Reading the interface between a minibinder and a glutathione transferase

The binder covers a mixed surface on a glutathione transferase from Favolaschia claudopus, where a loop bearing phenylalanine and proline lies beside helices that offer glutamates, lysines and small nonpolar patches.

The target sequence is: MVLKFYASPFPVAGGGIVALALAEKQAAFDFVPIDLKTKEQKTAEYMALNPFGKVPAINDDGFVMYESRAICRYVDEKFAGQGTTLVPKGTKERALVEQAVSVESMTLFPPLDKVVWEVVVKPERGLAPDQAIVGKGLKEISDTLDVYEGILGKHRYLAGDDFTLADLVHCGYLPFLVEKGVDIMTAKERPNVARWWNELMSRPTWVKLQAEGMKSTV

The starting binder, 70 residues long, is: MSLYYIYYQLLYSGKADSPEGKELLKEAKELMKKRVKQVESGQYTPTEEEKKKNKKLMKRMSKVSGFKLL

Folding the sequences together gives this model.
Amino acid sequence: MVLKFYASPFPVAGGGIVALALAEKQAAFDFVPIDLKTKEQKTAEYMALNPFGKVPAINDDGFVMYESRAICRYVDEKFAGQGTTLVPKGTKERALVEQAVSVESMTLFPPLDKVVWEVVVKPERGLAPDQAIVGKGLKEISDTLDVYEGILGKHRYLAGDDFTLADLVHCGYLPFLVEKGVDIMTAKERPNVARWWNELMSRPTWVKLQAEGMKSTV
Amino acid sequence: MSLYYIYYQLLYSGKADSPEGKELLKEAKELMKKRVKQVESGQYTPTEEEKKKNKKLMKRMSKVSGFKLL
Repeated sequence: MVLKFYASPFPVAGGGIVALALAEKQAAFDFVPIDLKTKEQKTAEYMALNPFGKVPAINDDGFVMYESRAICRYVDEKFAGQGTTLVPKGTKERALVEQAVSVESMTLFPPLDKVVWEVVVKPERGLAPDQAIVGKGLKEISDTLDVYEGILGKHRYLAGDDFTLADLVHCGYLPFLVEKGVDIMTAKERPNVARWWNELMSRPTWVKLQAEGMKSTV
Repeated sequence: MSLYYIYYQLLYSGKADSPEGKELLKEAKELMKKRVKQVESGQYTPTEEEKKKNKKLMKRMSKVSGFKLL
């Protein structure tokens, strides 16, 4: 039986991260859309898959898990030997990928999540962004990107010279800022970040995912 | 400039089935298909003309859907 993938139909956020990993692995899956507008993710039925009531989740023939970044690791291992290797097997190479993913999760994502809430979620509900929260969050994101600029001056990608999970996890939420007109990823002061970002946004897997949307492979 | 987010916002809005909404979604889908072919052929960077065309379409979709761009 093919893996069931539960996410919103929007190929962004945590669902977009997992969908991109599935595309990179050329993995077969059955997409099960979850309607966030009716709060389907908060029903008892869905919360049996993820007790935190959020998307994404997977069900692999009775093995259920959630958390987009953990799901990507599972998918990379399950489909080892096909598509792109997202987590290399060498001890040191894997450690550098995990280091960079941890930075994304613990340093970049928290201020990014707050800014996305203010500039995407609140306006969709008729509420104005809190500009103090936005300003602080953008400063924190910018400080992290300044560090990335140095790293990406030495290597093509965040964990070395190959695209890995370390880069992939940046494709879910940062596009929200770019679509809102925040030019933080292509600032002239950070040419290596801009080059890296443009490469991520030009990957055929990403472009096809965005153009075709979430849908079952079989 | 990416038109993907605004496309999905219009698609899942109450305006998707309006005559103008249908036409904008069709036009956007045609541009997305062209972009897929570009990256599949190894042409990764959009031209300035393509960026301008996408930006104009995003503004039209924003107006119809009611989603504000920055």

Every structure and outcome here comes from computer prediction, and none from a laboratory measurement. Each step alters the baseline, meaning the best design so far, and is compared with it.

At the start, binder Y8 in the first helix rests against target F10 and P11 and hydrogen-bonds to the backbone of Q210 and G213. The binder's terminal L70 touches target K180. Does Y8->R/L70->F improve predicted binding? Yes, greatly, and this becomes the baseline. The binder shifts, and R8 keeps target F10 while forming a salt bridge with E124. F70 reaches target V119 and P129 and makes a backbone hydrogen bond with K180. Both the charge pairing and the added nonpolar contact plausibly help, though their shares cannot be separated.

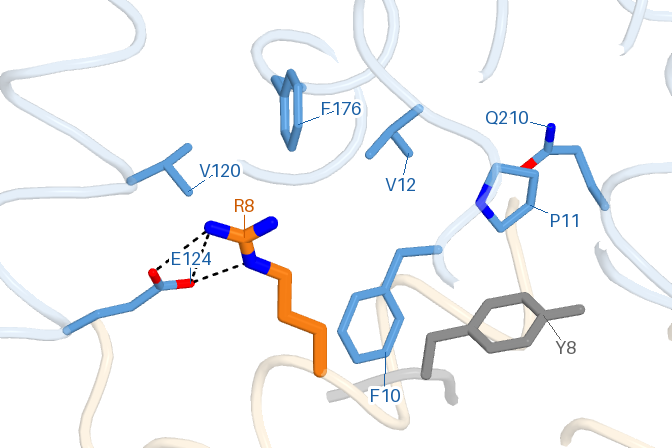
Y8->R near target F10, P11, E124 and Q210, with the old side chain gray, the new one orange and target residues blue. Here and below, any dashes link polar atoms that lie close in one sampled model; the text goes by what most predictions agree on, which may be fewer bonds.

Binder Y12, in the first helix, now lies against target K37 and E124, while F70 sits on V119 and P129. What happens to binding with Y12->Q/F70->W? It is predicted to fall sharply, so the baseline stands. Q12 only grazes target F10, and W70 touches K180 without the backbone bond or either nonpolar partner. Glutamine may offer too little surface, and tryptophan may be too bulky.

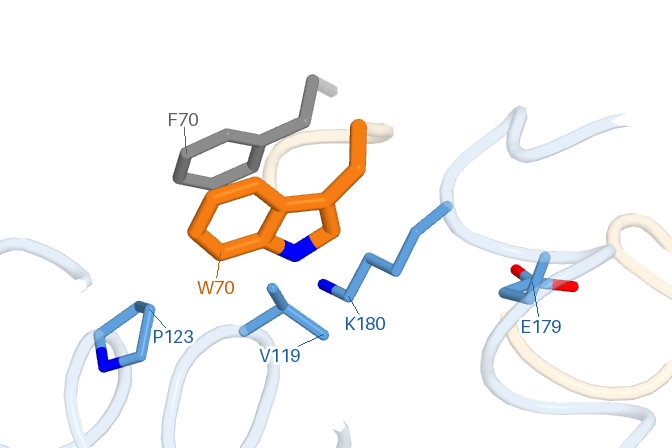
F70->W near target V119, P123 and K180, with the old binder laid onto the new pose.

Early in the first helix, binder Y4 contacts target F10, P11, Q210, E212 and G213. The binder's loop residue Y44 meets target S202 and P204. Is Y4->R/Y44->F beneficial, detrimental or neutral? Strongly detrimental, by prediction, and it is dropped. R4 retains only target P11 and G213, whereas F44 keeps P204 and its backbone bond to S202. The thinner packing at position 4 seems the likelier cause.

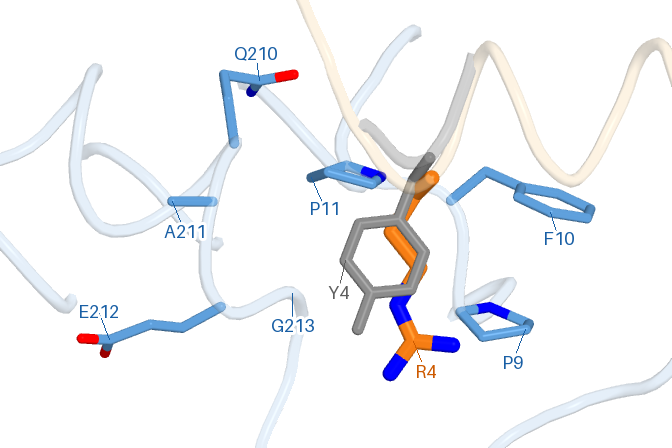
Y4->R beside target F10, P11, Q210, E212 and G213.

Binder R8 pairs with target E124, and F70 covers target V119 and P129. Does R8->Y/F70->A make the binder hold better? No, predicted binding is far worse, and the baseline stays. The pose shifts, Y8 returns to its original partners without a salt bridge, and A70 only brushes target K180 and G181. This supports the value of R8 and F70 together, without ranking them.

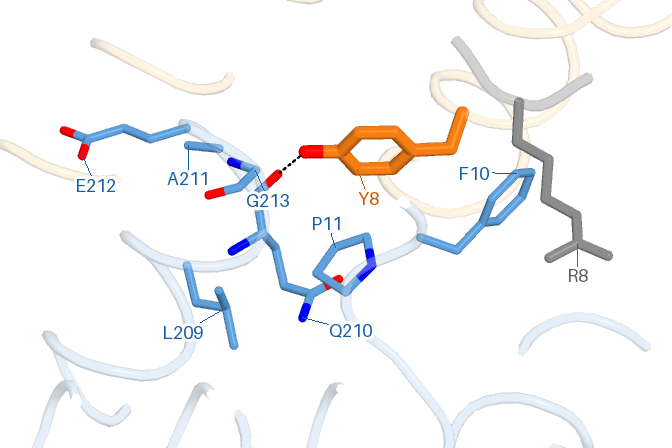
R8->Y near target F10, P11, Q210 and G213, with the old binder laid onto the new pose.

Binder M32, in the second helix, leans on target Q210 and A211, and Y12 on target K37 and E124. How does Y12->K/M32->I affect binding? The prediction drops steeply, and neither change is kept. The binder cannot be placed reliably, so there are no contacts to explain the loss.

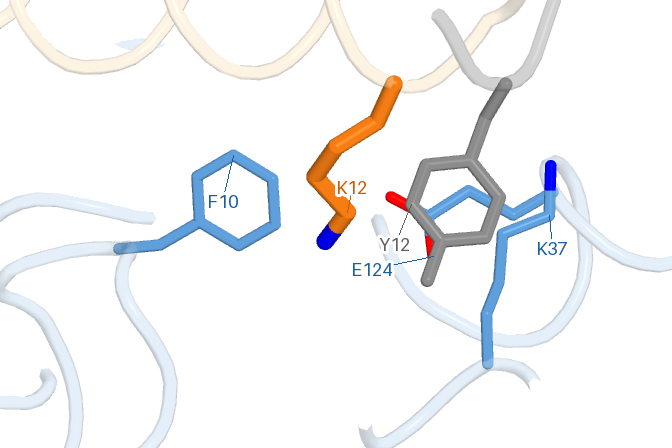
Y12->K near target F10, K37 and E124, with the variant laid onto the earlier pose.

The binder's first residue, M1, makes a backbone hydrogen bond to target E179. Would you call M1->S helpful, harmful or neutral? It is predicted to be very harmful, and M1 stays. S1 hardly reaches E179 and the binder moves: Y5 finds target V12, C171 and G172, while Y4 loses target E212 and M32 loses Q210. Methionine may help set the pose, although its own contact does not show how.

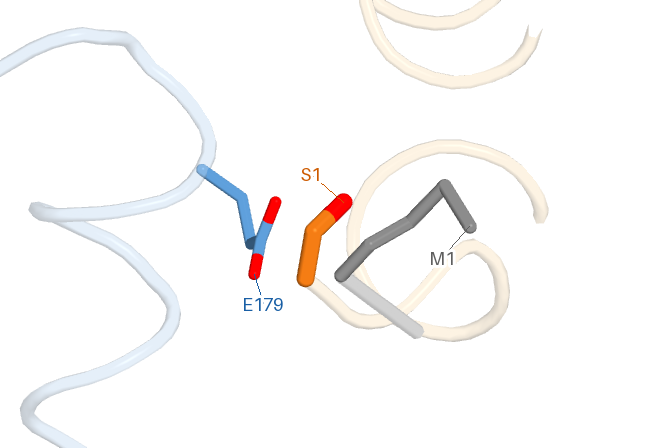
M1->S beside target E179.

In the second helix, binder V39 sits on target P204 and V207, while the terminal F70 meets V119 and P129. Does V39->D/F70->M strengthen binding? No, it is predicted to weaken, and the step is set aside. D39 loses target P204, and the salt bridge from binder E40 to target K208 disappears. M70 keeps target V119 and the K180 backbone bond and touches V182, but misses P129. A charge on a nonpolar patch is probably costly, and losing the ring may be too.

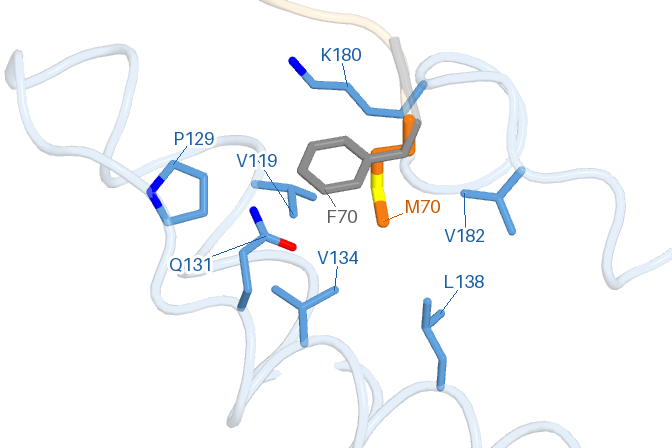
F70->M among target V119, P129, K180 and V182.

Binder Y4 lies among target F10, P11, Q210, E212 and G213, hydrogen-bonding to the E212 backbone. What happens with Y4->M? Predicted binding goes up, giving a new baseline. M4 keeps all those neighbours except F10 and bonds backbone to backbone with target Q210. Binder L3, L11 and V39 gain contacts with target A211, F10 and S202, respectively. A flexible nonpolar side chain probably lets the helix settle more snugly.

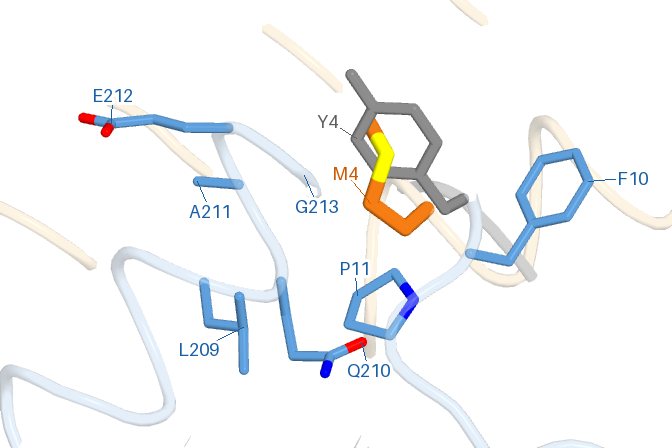
Y4->M among target F10, P11, Q210, E212 and G213.

In the first helix, binder Y5 rests on target F176 and E179, and L11 on target F10. Is Y5->F/L11->Y beneficial, detrimental or neutral? About neutral in the prediction, so the baseline is unchanged. F5 adds target K180, while Y11 keeps F10 and hydrogen-bonds to target D35 and K37. Such polar bonds may do little more than replace bonds to water.

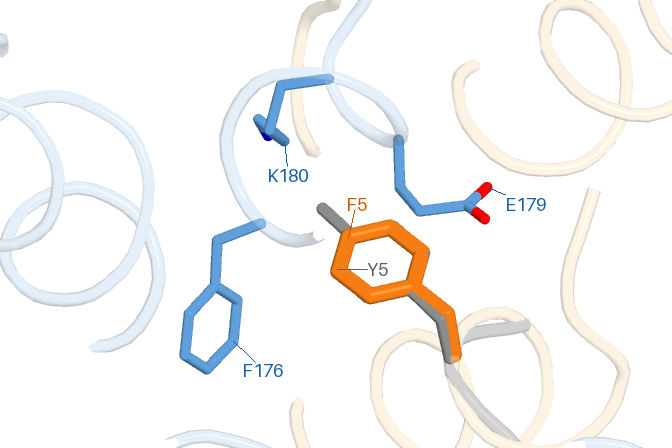
Y5->F beside target F176, E179 and K180.

Binder M4 touches target P11, Q210, E212 and G213, next to Y5 on target F176 and E179. Does M4->L/Y5->I improve matters? No, computed binding is worse, and both are discarded. L4 gains target A211 but gives up E212 and G213. I5 adds target V12 and P175, while binder F67 and L69 lose target E124 and K180, respectively. Branched side chains may fit less well here, but either change could be responsible.

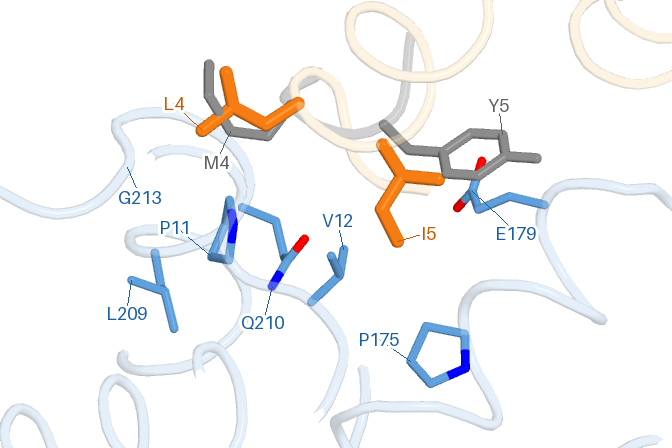
M4->L/Y5->I near target P11, V12, P175, E179 and Q210.

In the binder's tail, K68 makes a backbone hydrogen bond to target K180, and Y5 still lies on target F176 and E179. What becomes of binding with Y5->F/K68->P? It is predicted to rise, and both changes enter the baseline. P68 keeps the bond and adds target P123, F5 adds K180, and binder Q9 hydrogen-bonds to target E124 and K180. Proline may steady the tail. Since Y5->F brought no gain in its earlier pairing, P68 is a tempting explanation, but it has not been tested alone.

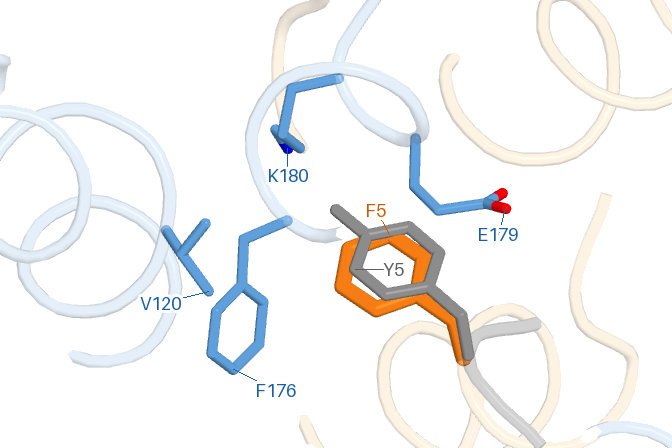
Y5->F among target V120, F176, E179 and K180.

Binder L11 now only skims target F10, and the binder's loop residue T45 has no lasting target contact. Does L11->Y/T45->E help, hurt or do neither? Predicted binding stays about the same, and the baseline is retained. Y11 again reaches target F10, D35 and K37, while E45 finds no steady partner. Extending the interface along this edge appears to add little.

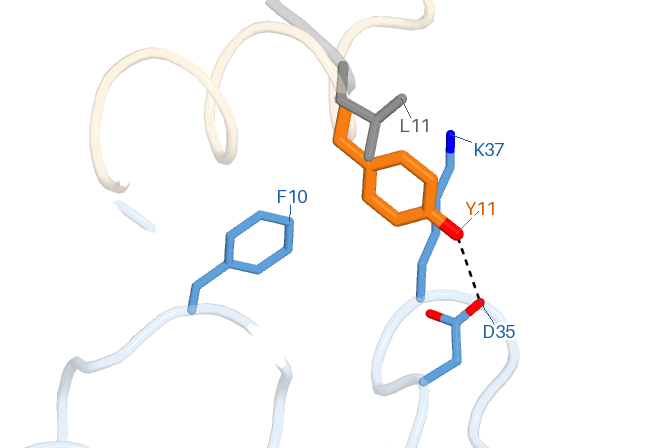
L11->Y beside target F10, D35 and K37.

Binder R35, in the second helix, hydrogen-bonds to target S202 and lies along V207. In the tail, F67 covers target P123 and E124. Does R35->V/F67->E bind better? No, it is predicted to be much worse and is not kept. V35 scarcely reaches V207 and loses the S202 bond. E67 keeps its neighbours and gains a salt bridge with target K180, but binder Q9 loses its bond to E124. Valine may be too short, and glutamate may sit poorly beside the target's acidic E124.

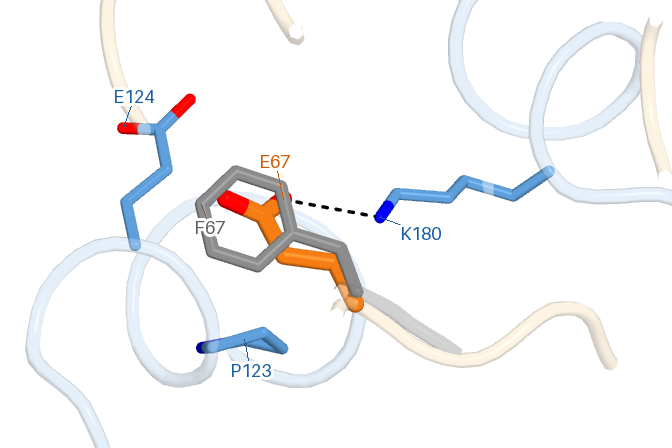
F67->E beside target P123, E124 and K180.

Binder R8 touches target F10 and pairs with E124, while V36 in the second helix meets target K208. What does R8->K/V36->K do to binding? It falls a long way in the prediction, leaving the baseline in place. No reliable pose emerges, so any reason is tentative: lysine may not reproduce arginine's broad pairing geometry, or binder K36 may repel target K208.

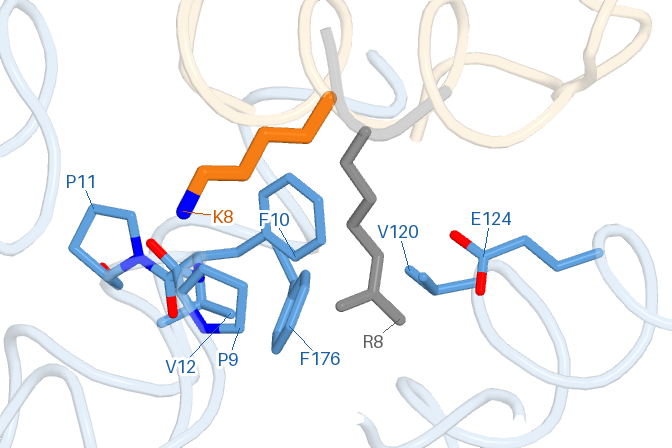
R8->K near target F10, E124 and F176, with the variant laid onto the earlier pose.

Binder F5 lies against target F176, E179 and K180. Is F5->D beneficial, detrimental or neutral? Detrimental, by prediction, so F5 stays. D5 loses target F176 and K180 and puts a negative charge near E179, while binder S2 and Q9 lose hydrogen bonds. Repulsion and lost aromatic packing are the likely causes.

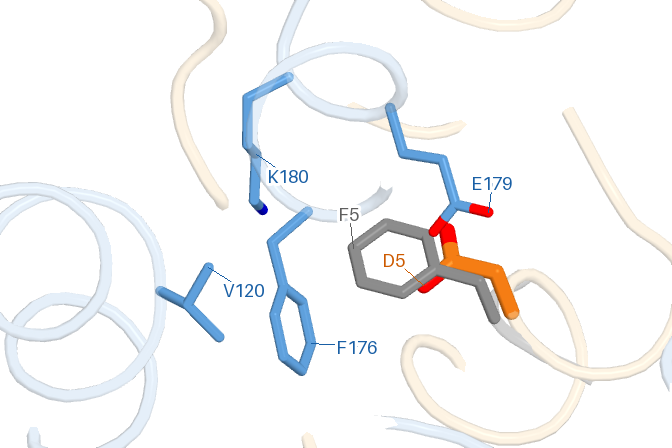
F5->D among target V120, F176, E179 and K180.

The best design overall carries Y4->M/Y5->F/Y8->R/K68->P/L70->F. It is predicted to bind far better than the start, and its interface is modelled with confidence.

Its sequence is: MSLMFIYRQLLYSGKADSPEGKELLKEAKELMKKRVKQVESGQYTPTEEEKKKNKKLMKRMSKVSGFPLF

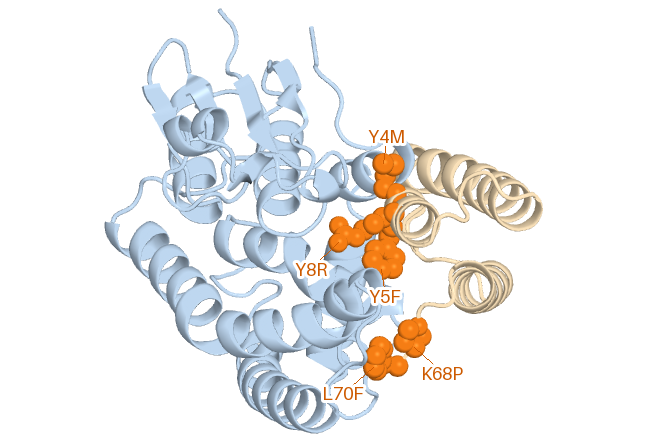
The whole final complex, with the target pale blue, the binder pale orange and the side chains that differ from the start as orange spheres.

Against this target, the predictions favor a first helix with flexible, nonpolar methionine at position 4 between target P11 and Q210, an aromatic ring at 5 against target F176, and arginine at 8 reaching target E124. In the tail they favor proline at 68 beside target P123 and phenylalanine at 70 on target V119 and P129, both with backbone bonds to K180. They also favor keeping binder M1 and, on the weaker evidence of paired changes, aromatic Y12 and F67, long R35, and nonpolar M32, V36 and V39.

They disfavor an acid beside target E179. Paired changes also warn against charge at binder positions 4, 36, 39 and 67, branched side chains at 4 and 5 together, and either enlarging or shrinking F70. Extra hydrogen bonds toward target D35 and K37 bring no clear predicted gain.